Student: The target is the small EDRK-rich factor-like N-terminal domain-containing protein from Flavilitoribacter nigricans: MAASAQTATPKVADRQVNQQKRIIKGAKDGEVSKKEAVRLERQQKRINRSKKRAKADGEVTKKERAKLHARQNKASRNIKRAKKNNN

The starting binder is a nanobody: QVQLAETGGGLVQPGGARTLSCAASESVSNFYLTGWYRQAPGKPRELVAEIYSLGVANYGDSLKGRFTISRDNAANTVNLQMNNLAPEDTALYYCNAFGFRDDGLREYWGQGTQVTVSS

This is the structural model for those sequences.
């Protein structure tokens, strides 16, 4: 019998793709303004730079990964807020 | 007005490789999403590959491992490397991009470049 194991947290990269899709879709649908999209993309770029720095030494620690996910959580909330502000 | 120009199409033997390039009339770094689509006769247009402003790429399911999208800021192009081509890859390949204008997000398409893999 094989039991399902509790897997690791979702990858930072997968969340980056999903958040990029949310911003673009919101902009296509008119829910995210140009000004909001620029702000949200700037945040995504900052997170990406932090990811690159964390990976530059060849190892991403659990602490660094947790920090990246926390920043992605904030970015997720900001995307949701931007969509509500234009509704 | 943004213009997209595809190059690199043509006739290719089975198993061959080819690089498609999409040149833009403004810096490719201004686009939030750029990509390649293809359409074979009698089939719907399908996503081949797309690359977000951060450099993260996404691929169509049937194309895993054979195709690679990249952005070349120095050449101001978005490129599609296609390997191990087969007759089923025969299609008109379109460059696509999304960028902001004052009135919102705009979508742009190129005219397309034909890739034909001989059978």

Numbering each chain sequentially, where do they meet?

Tutor: Mainly on the target's helices, where Val17, Ile24, Ala27 and Ala37 lie among glutamines, lysines and Glu41. The binder's CDR1 loop puts Tyr32 against target Ile24 and Glu41. CDR2 brings Tyr52 to target Gln20 and Lys21, Ser53 to Glu41, and Leu54 to Gln20, Gln44, Lys45 and Asn48. CDR3 covers target Ala27, Lys28, Lys34 and Ala37.

All structures and effects on binding here are computational judgments, not measurements. Each variant is compared with the template, the best binder so far.

Student: Does Tyr32→Leu/Tyr52→Phe do anything to predicted binding?

Tutor: Yes, it strengthens it, and this becomes the template. Leu32 keeps target Ile24 but lets go of Glu41. Phe52 adds target Val17 and Ile24 to Gln20 and Lys21, although binder Leu54 and Val56 lose some contact. Shedding the hydroxyl plausibly suits that greasy patch, but either substitution could be responsible.

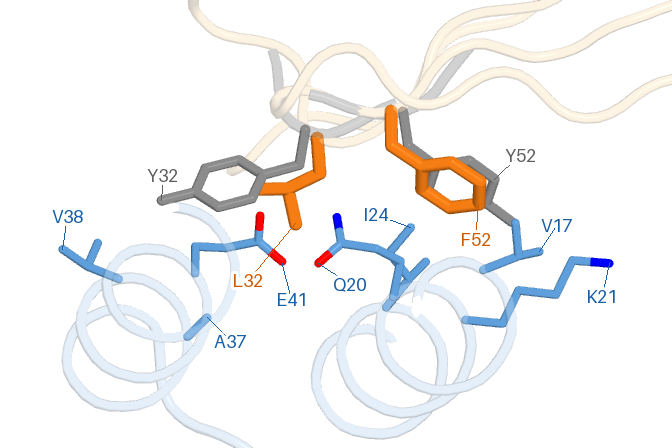
Tyr52→Phe and Tyr32→Leu near target Val17, Gln20, Lys21, Ile24 and Glu41, with old side chains gray, new ones orange and target residues blue. Here and below, any dashes link polar atoms that lie close in one sampled model; the description keeps to bonds found in a majority of the models.

Student: Phe52→Asp/Leu105→Gly: keep or toss, on the predictions?

Tutor: Toss; predicted binding is far worse, with no reliable placement of the binder. Asp52 would bring charge to target Val17 and Ile24, while glycine removes the CDR3 side chain resting on target Ala27 and Lys28. Both sacrifice nonpolar surface.

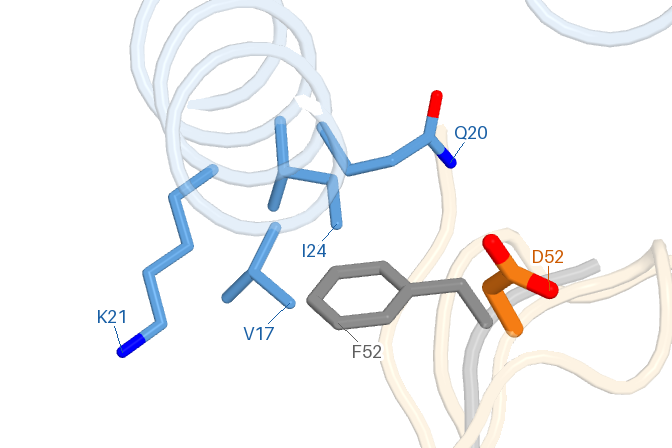
Phe52→Asp, overlaid on the template's pose, with target Val17, Gln20, Lys21 and Ile24.

Student: With Leu33→Phe/Ser53→Leu/Leu54→Phe, would the binder be expected to hold on more firmly?

Tutor: No, about as firmly, so the template stays. Binder Phe33 reaches target Lys28 as well as Ile24, and Phe54 keeps leucine's partners while adding a backbone hydrogen bond to target Asn48. However, Leu53 only leans on target Glu41, where serine makes a hydrogen bond, and Phe52 loses target Lys21. Gains and losses may cancel.

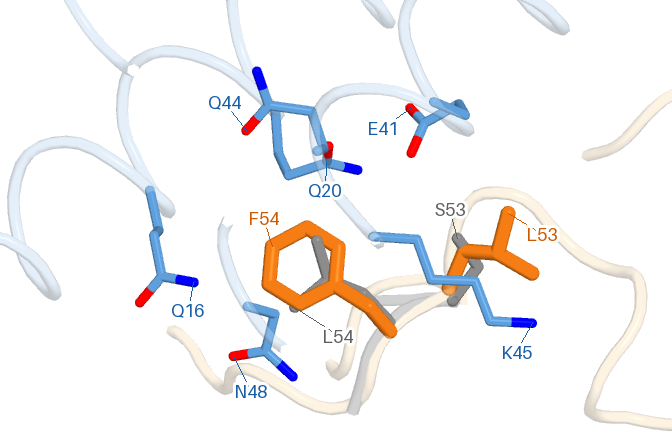
Leu54→Phe and Ser53→Leu with target Gln20, Glu41, Gln44, Lys45 and Asn48.

Student: Does Phe52→Pro/Phe100→Asp reduce predicted affinity?

Tutor: Yes, sharply, and the docking becomes uncertain. Two rings disappear: one over target Val17 and Ile24, the other, in CDR3, over target Ala27, Lys34 and Ala37. Proline also constrains the backbone, and aspartate is a poor partner for alanines.

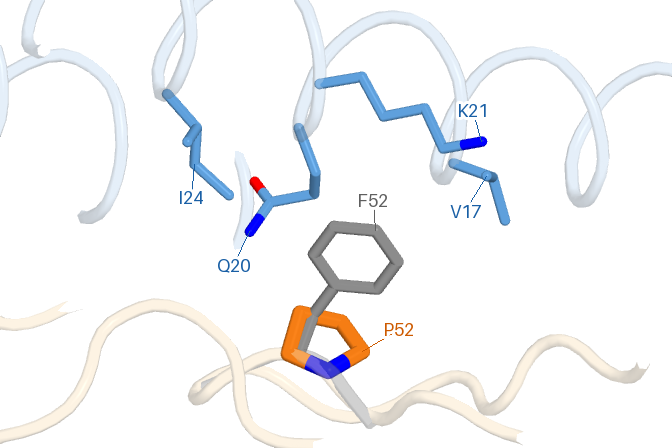
Phe52→Pro, overlaid on the template's pose, with target Val17, Gln20, Lys21 and Ile24.

Student: Is Phe52→Leu/Phe100→Arg predicted to strengthen or weaken binding?

Tutor: To weaken it greatly; no convincing complex emerges. Leu52 stays hydrophobic but offers less surface than the ring, and Arg100 would put positive charge beside target Lys34. Their separate costs are unknown.

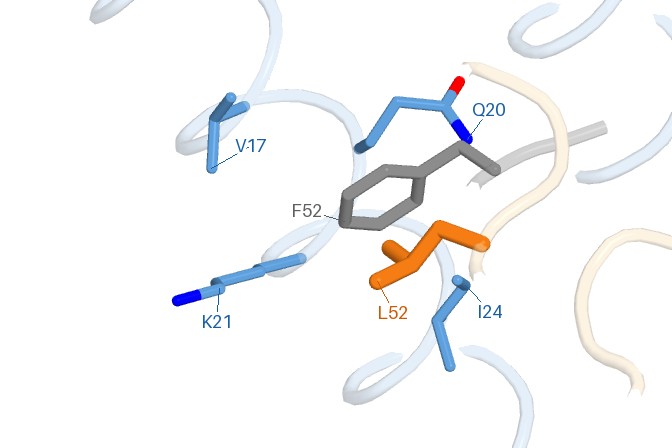
Phe52→Leu with target Val17, Gln20, Lys21 and Ile24.

Student: Is Asp102→Gly/Asp103→Leu a predicted improvement on the template?

Tutor: Yes, and both are carried forward. Asp102 forms a salt bridge with target Lys34 in the starting design, but in the template neither CDR3 aspartate has a lasting target contact. Now Gly102's backbone hydrogen-bonds to that lysine and Leu103 lies against it. Lysine has a long hydrocarbon stem, so its partners need not be acidic.

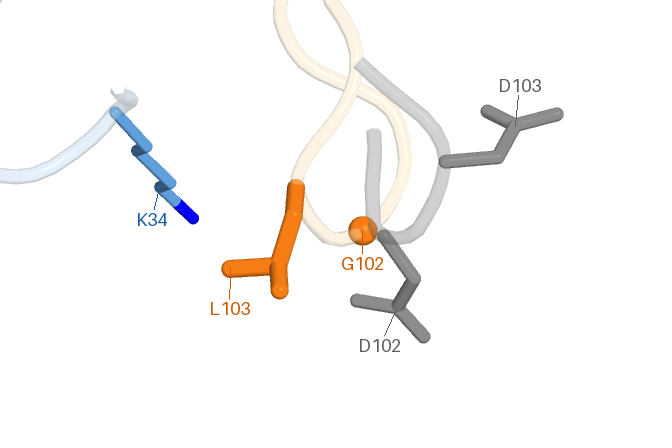
Asp102→Gly and Asp103→Leu with target Lys34.

Student: Does Leu54→Arg/Glu107→Asp change predicted binding?

Tutor: Yes, it weakens it severely, leaving the binder's position unresolved. In this template, Leu54 nestles among target Gln20, Gln44, Lys45 and Asn48, with a backbone hydrogen bond to Asn48. Arginine may be repelled by that positively charged stretch. Asp107 also shortens the CDR3 side chain that forms a salt bridge with target Lys28.

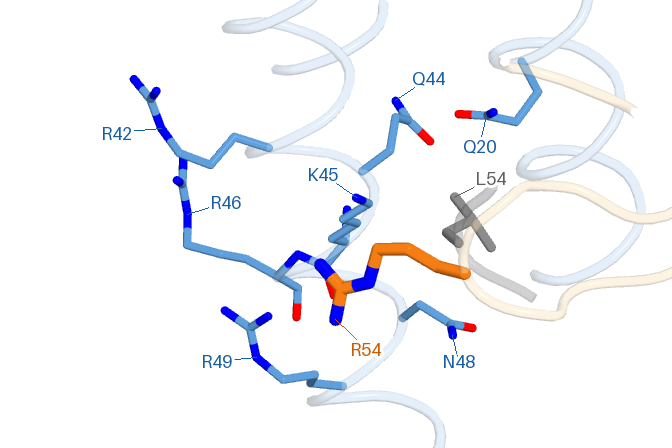
Leu54→Arg, overlaid on the template's pose, with target Gln20, Arg42, Gln44, Lys45, Arg46, Asn48 and Arg49.

Student: Would the predictions keep or toss Ser53→Gln/Asn58→Trp/Leu105→Met?

Tutor: Toss; modelled binding is much poorer, with no dependable arrangement. Ser53 hydrogen-bonds to target Glu41, Asn58 touches target Val17, and Leu105 covers target Ile24, Ala27 and Lys28. All the replacements are longer or bulkier, so crowding is one possibility.

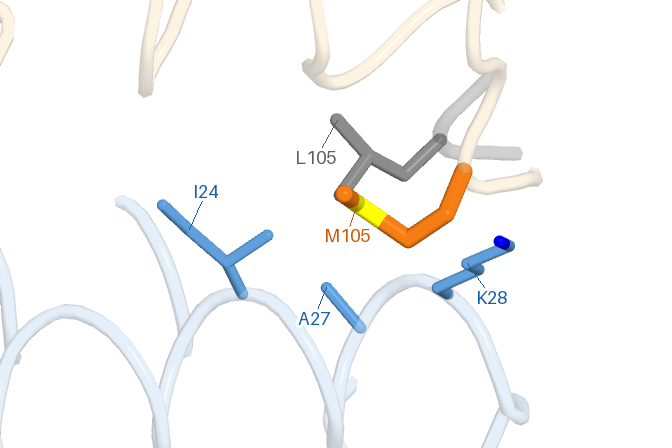
Leu105→Met, overlaid on the template's pose, with target Ile24, Ala27 and Lys28.

Student: Would Glu50→Phe/Leu54→Gln/Asn58→Arg give a firmer predicted hold?

Tutor: No, a far looser one, and the binder finds no clear seat. Phe50 cannot make glutamate's salt bridge with target Lys21, Gln54 turns a hydrophobic contact polar, and Arg58 brings charge toward target Val17. Any of these CDR2 changes could hurt.

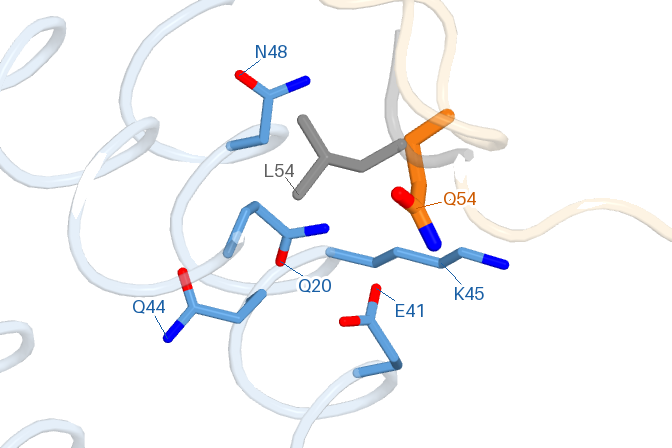
Leu54→Gln, overlaid on the template's pose, with target Gln20, Glu41, Gln44, Lys45 and Asn48.

Student: Does Phe52→Asp/Val56→Tyr/Phe100→Asp lower the computed affinity?

Tutor: Yes, drastically, with no trustworthy pose. Val56 only grazes target Gln16, Val17 and Asn48, so I suspect the two aspartates more: each replaces a ring lying on nonpolar target surface. A lysine-rich target does not necessarily welcome acid everywhere.

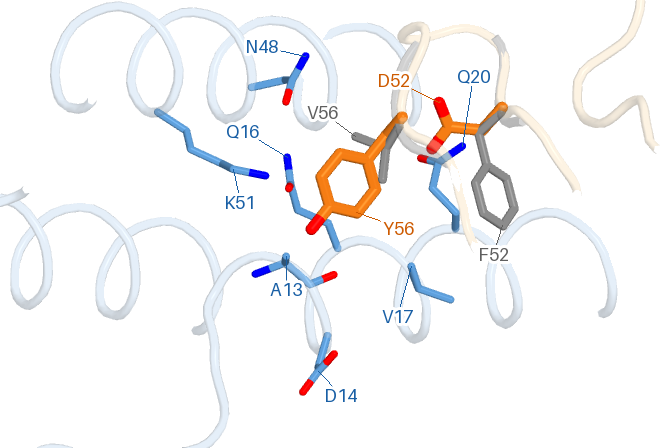
Phe52→Asp and Val56→Tyr, overlaid on the template's pose, with target Gln16, Val17, Gln20 and Asn48.

Student: Should Phe98→Leu/Glu107→Tyr strengthen or weaken modelled binding?

Tutor: It is predicted to weaken it. In CDR3, Leu98 just brushes target Ile24 and Lys28, which the ring covers. Tyr107 hydrogen-bonds to that lysine and lies against it, but gives up the salt bridge. Binder Glu50 also loses target Lys21, and Leu105 loses target Ile24.

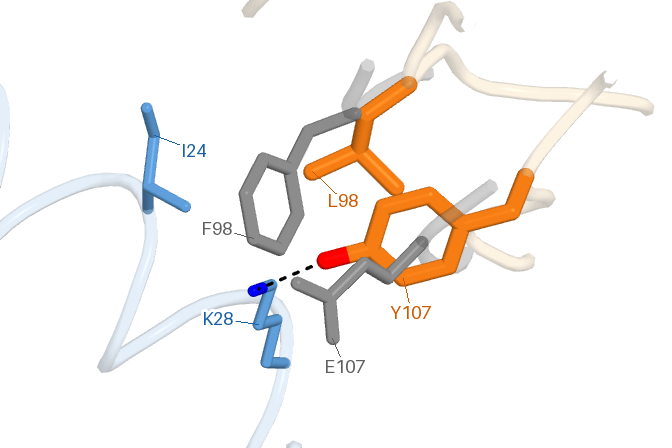
Phe98→Leu and Glu107→Tyr with target Ile24 and Lys28.

Student: Is Ser53→Asp/Gly102→Glu expected to improve on the template?

Tutor: No, it is a large step backward, without a credible complex. Asp53 would face target Glu41 with like charge in place of serine's hydrogen bond. Glu102 might restrict the backbone shape that lets glycine bond to target Lys34.

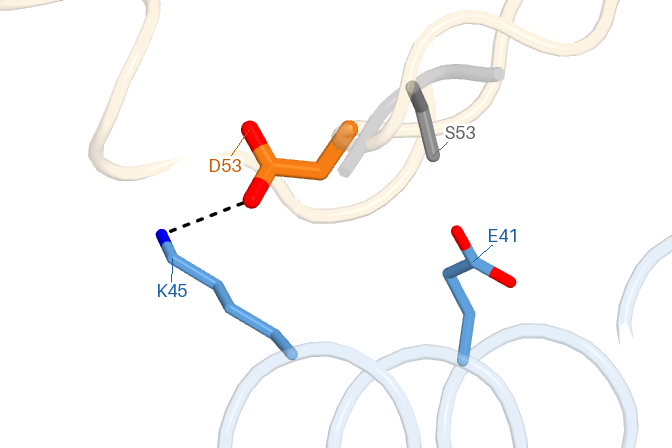
Ser53→Asp with target Glu41 and Lys45.

Student: Does Leu54→Ile do anything to predicted binding?

Tutor: Yes, it strengthens it, and Ile54 enters the template. It keeps target Gln20, Gln44 and Lys45 and the backbone hydrogen bond to Asn48, though it no longer nestles against Asn48. This substitution alone earns the credit, but the contacts don't explain the gain. Branching nearer the backbone may simply fit better.

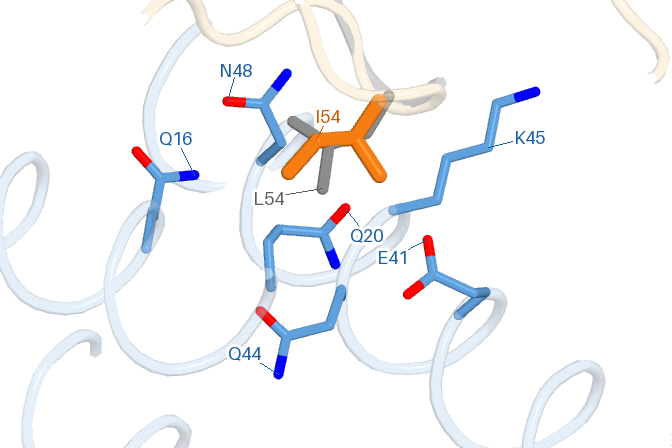
Leu54→Ile with target Gln16, Gln20, Glu41, Gln44, Lys45 and Asn48.

Student: Ser53→Asp/Ile54→Tyr/Phe98→Trp: keep or toss, as modelled?

Tutor: Toss; predicted binding falls steeply and the pose is unsettled. Asp53 again confronts target Glu41, while Trp98 enlarges the ring beside target Lys28. Tyr54 is bigger than isoleucine, but an earlier variant tolerates phenylalanine there, so ring size alone is a doubtful explanation.

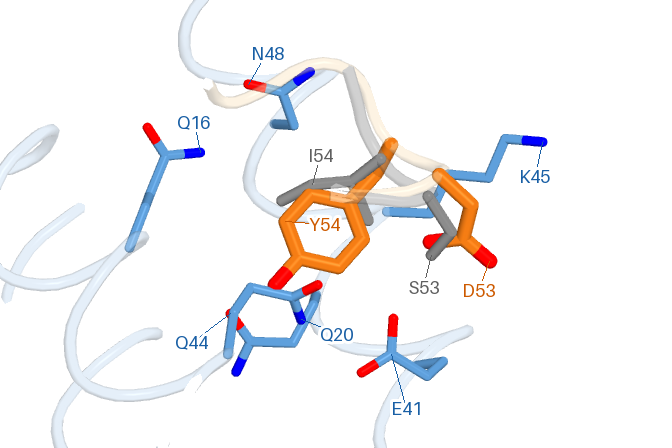
Ile54→Tyr and Ser53→Asp, overlaid on the template's pose, with target Gln20, Glu41, Gln44, Lys45 and Asn48.

Student: With Gly102→Ser/Leu105→Ile, is the binder expected to grip more firmly?

Tutor: No, less firmly. Ser102 lacks glycine's backbone hydrogen bond to target Lys34, and Leu103 leaves that lysine too. Ile105 retains target Ala27 and Lys28 but loses Ile24. Glycine's flexibility may help this loop reach the lysine, though the pair doesn't isolate that.

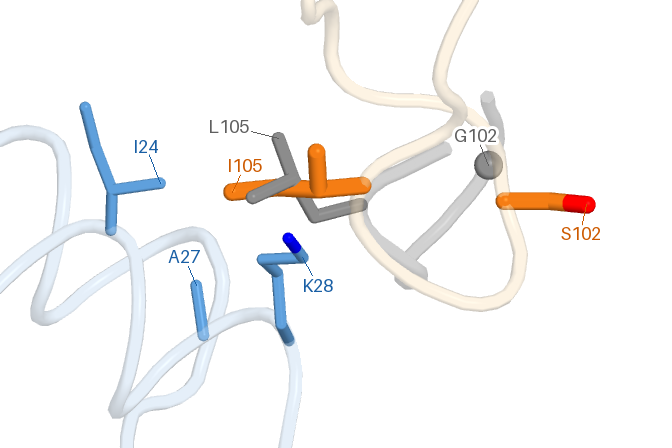
Leu105→Ile and Gly102→Ser with target Ile24, Ala27 and Lys28.

Student: Does Val56→Pro/Phe100→Leu reduce predicted affinity?

Tutor: Yes, greatly. Residue 56 moves from target Gln16 to Ala13 and Val17, and residue 100 from target Lys34 and Ala37 to Ala37, Val38 and Glu41. Despite some new packing, Gly102 and Leu103 release target Lys34, Ile54 loses its hydrogen bond to target Asn48, and binder Arg101 approaches the like-charged target Arg42.

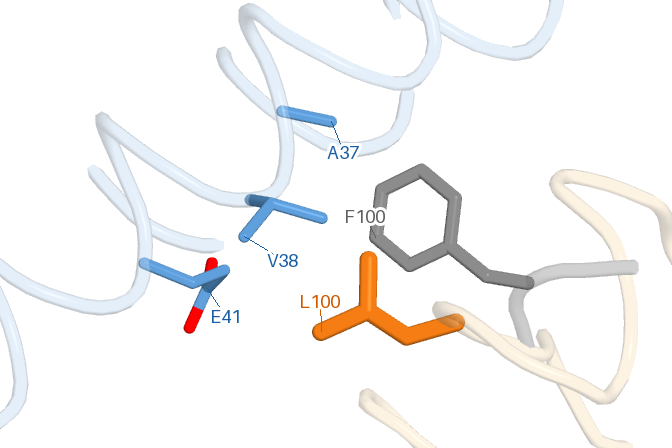
Phe100→Leu, with the old binder overlaid on the new pose, near target Ala37, Val38 and Glu41.

Student: Is Phe100→Leu/Glu107→Asp predicted to strengthen or weaken binding?

Tutor: To weaken it. Asp107 makes a salt bridge with target Lys28, which Glu107 scarcely reaches in this template. But Leu100 again shifts toward target Val38 and Glu41, Gly102 and Leu103 again release target Lys34, and Glu50 loses target Lys21. The repetition suggests that Phe100 holds CDR3 in place.

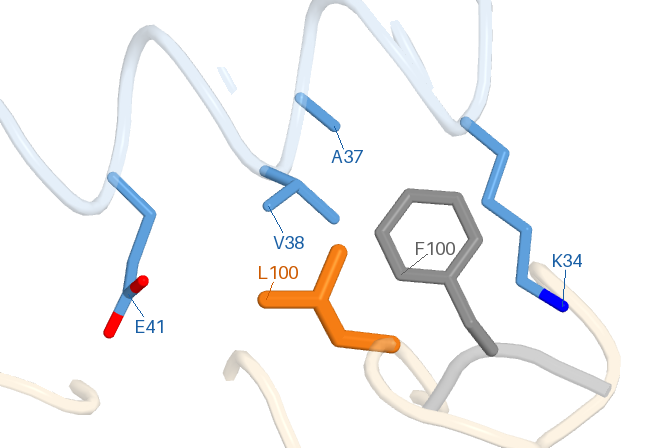
Phe100→Leu, with the old binder overlaid on the new pose, near target Lys34, Ala37, Val38 and Glu41.

Student: Is Phe98→Leu alone a predicted improvement?

Tutor: No, roughly equal, so Phe98 stays. Leucine still rests on target Lys28, and losing the Glu50 bridge to target Lys21 and Leu105's contact with target Ile24 costs little apparently. That points toward Tyr107 in the earlier pairing, although the template has since changed.

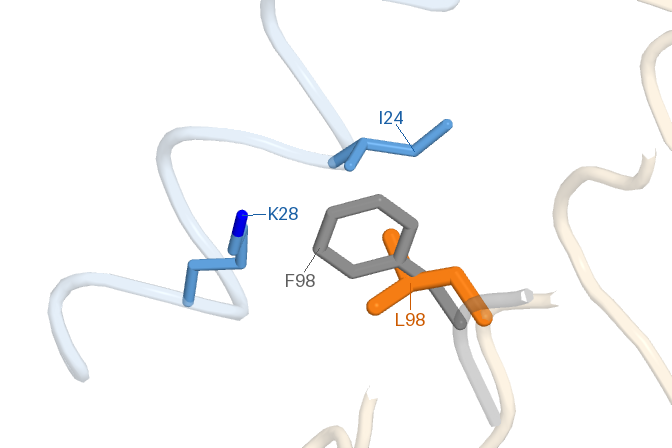
Phe98→Leu with target Ile24 and Lys28.

Student: Does Leu33→Val/Ala57→Thr/Leu105→Val affect predicted binding?

Tutor: Yes, it strengthens it, and all three are kept. Binder Val33 retains target Ile24, Thr57 skims target Val17 as alanine does, and Val105 holds only target Ala27, releasing Ile24 and Lys28. Phe98 gains target Ala27 and Phe100 gains target Ser33, while Glu50 and Phe52 lose target Lys21 and Leu103 loses target Lys34. Smaller neighbors may let the CDR3 rings settle closer, but no substitution is isolated.

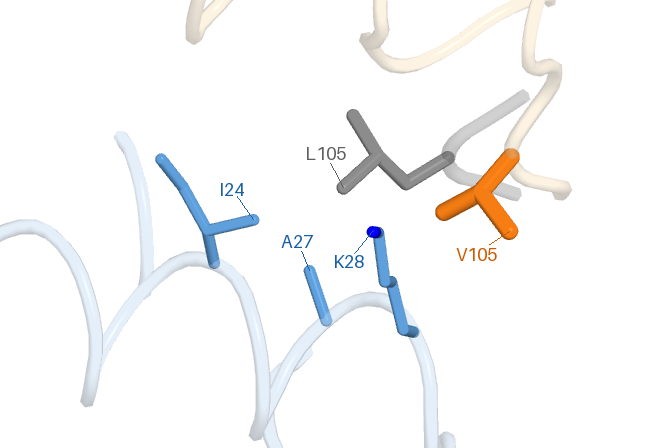
Leu105→Val with target Ile24, Ala27 and Lys28.

Student: Which design is best overall?

Tutor: That one, with a confidently modelled interface and far better predicted binding than the start. It carries Tyr32→Leu/Leu33→Val/Tyr52→Phe/Leu54→Ile/Ala57→Thr/Asp102→Gly/Asp103→Leu/Leu105→Val.

Its sequence is: QVQLAETGGGLVQPGGARTLSCAASESVSNFLVTGWYRQAPGKPRELVAEIFSIGVTNYGDSLKGRFTISRDNAANTVNLQMNNLAPEDTALYYCNAFGFRGLGVREYWGQGTQVTVSS

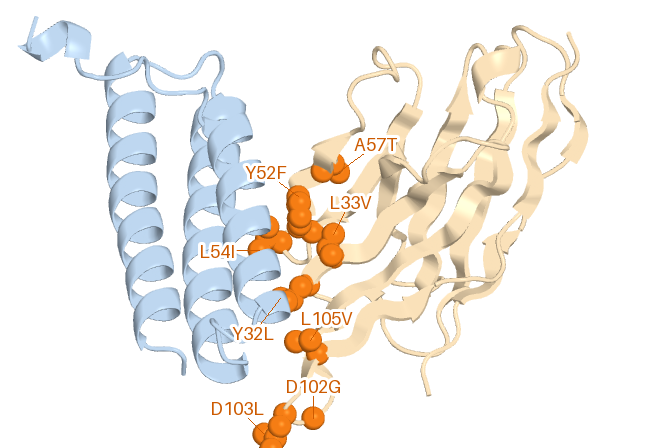
The whole final complex, with the target pale blue, the binder pale orange and side chains that differ from the start as orange spheres.

Student: So what does this target want from a binder?

Tutor: The predictions favor hydrophobic coverage of its small nonpolar patches and the stems of its long side chains. Binder Phe52 covers target Val17, Gln20 and Ile24, while Phe100 covers target Ala27, Ser33, Lys34 and Ala37. Ile54 suits target Gln20, Gln44 and Lys45, with its backbone bonded to Asn48, and small, neutral Ser53 supplies a hydrogen bond to target Glu41.

Around target Ile24 and Ala27, they favor modest aliphatic side chains at binder positions 32, 33 and 105, with phenylalanine or leucine at 98. Gly102 and Leu103 are favored over the aspartate pair, although their contacts with target Lys34 do not persist in the final model. Salt bridges come and go, and the best design manages without them.

The predictions discourage replacing the rings at 52 and 100, putting acid at 53, and placing polar or positive side chains at 54. Those warnings come from combined substitutions, so each is an inference about which change does the damage.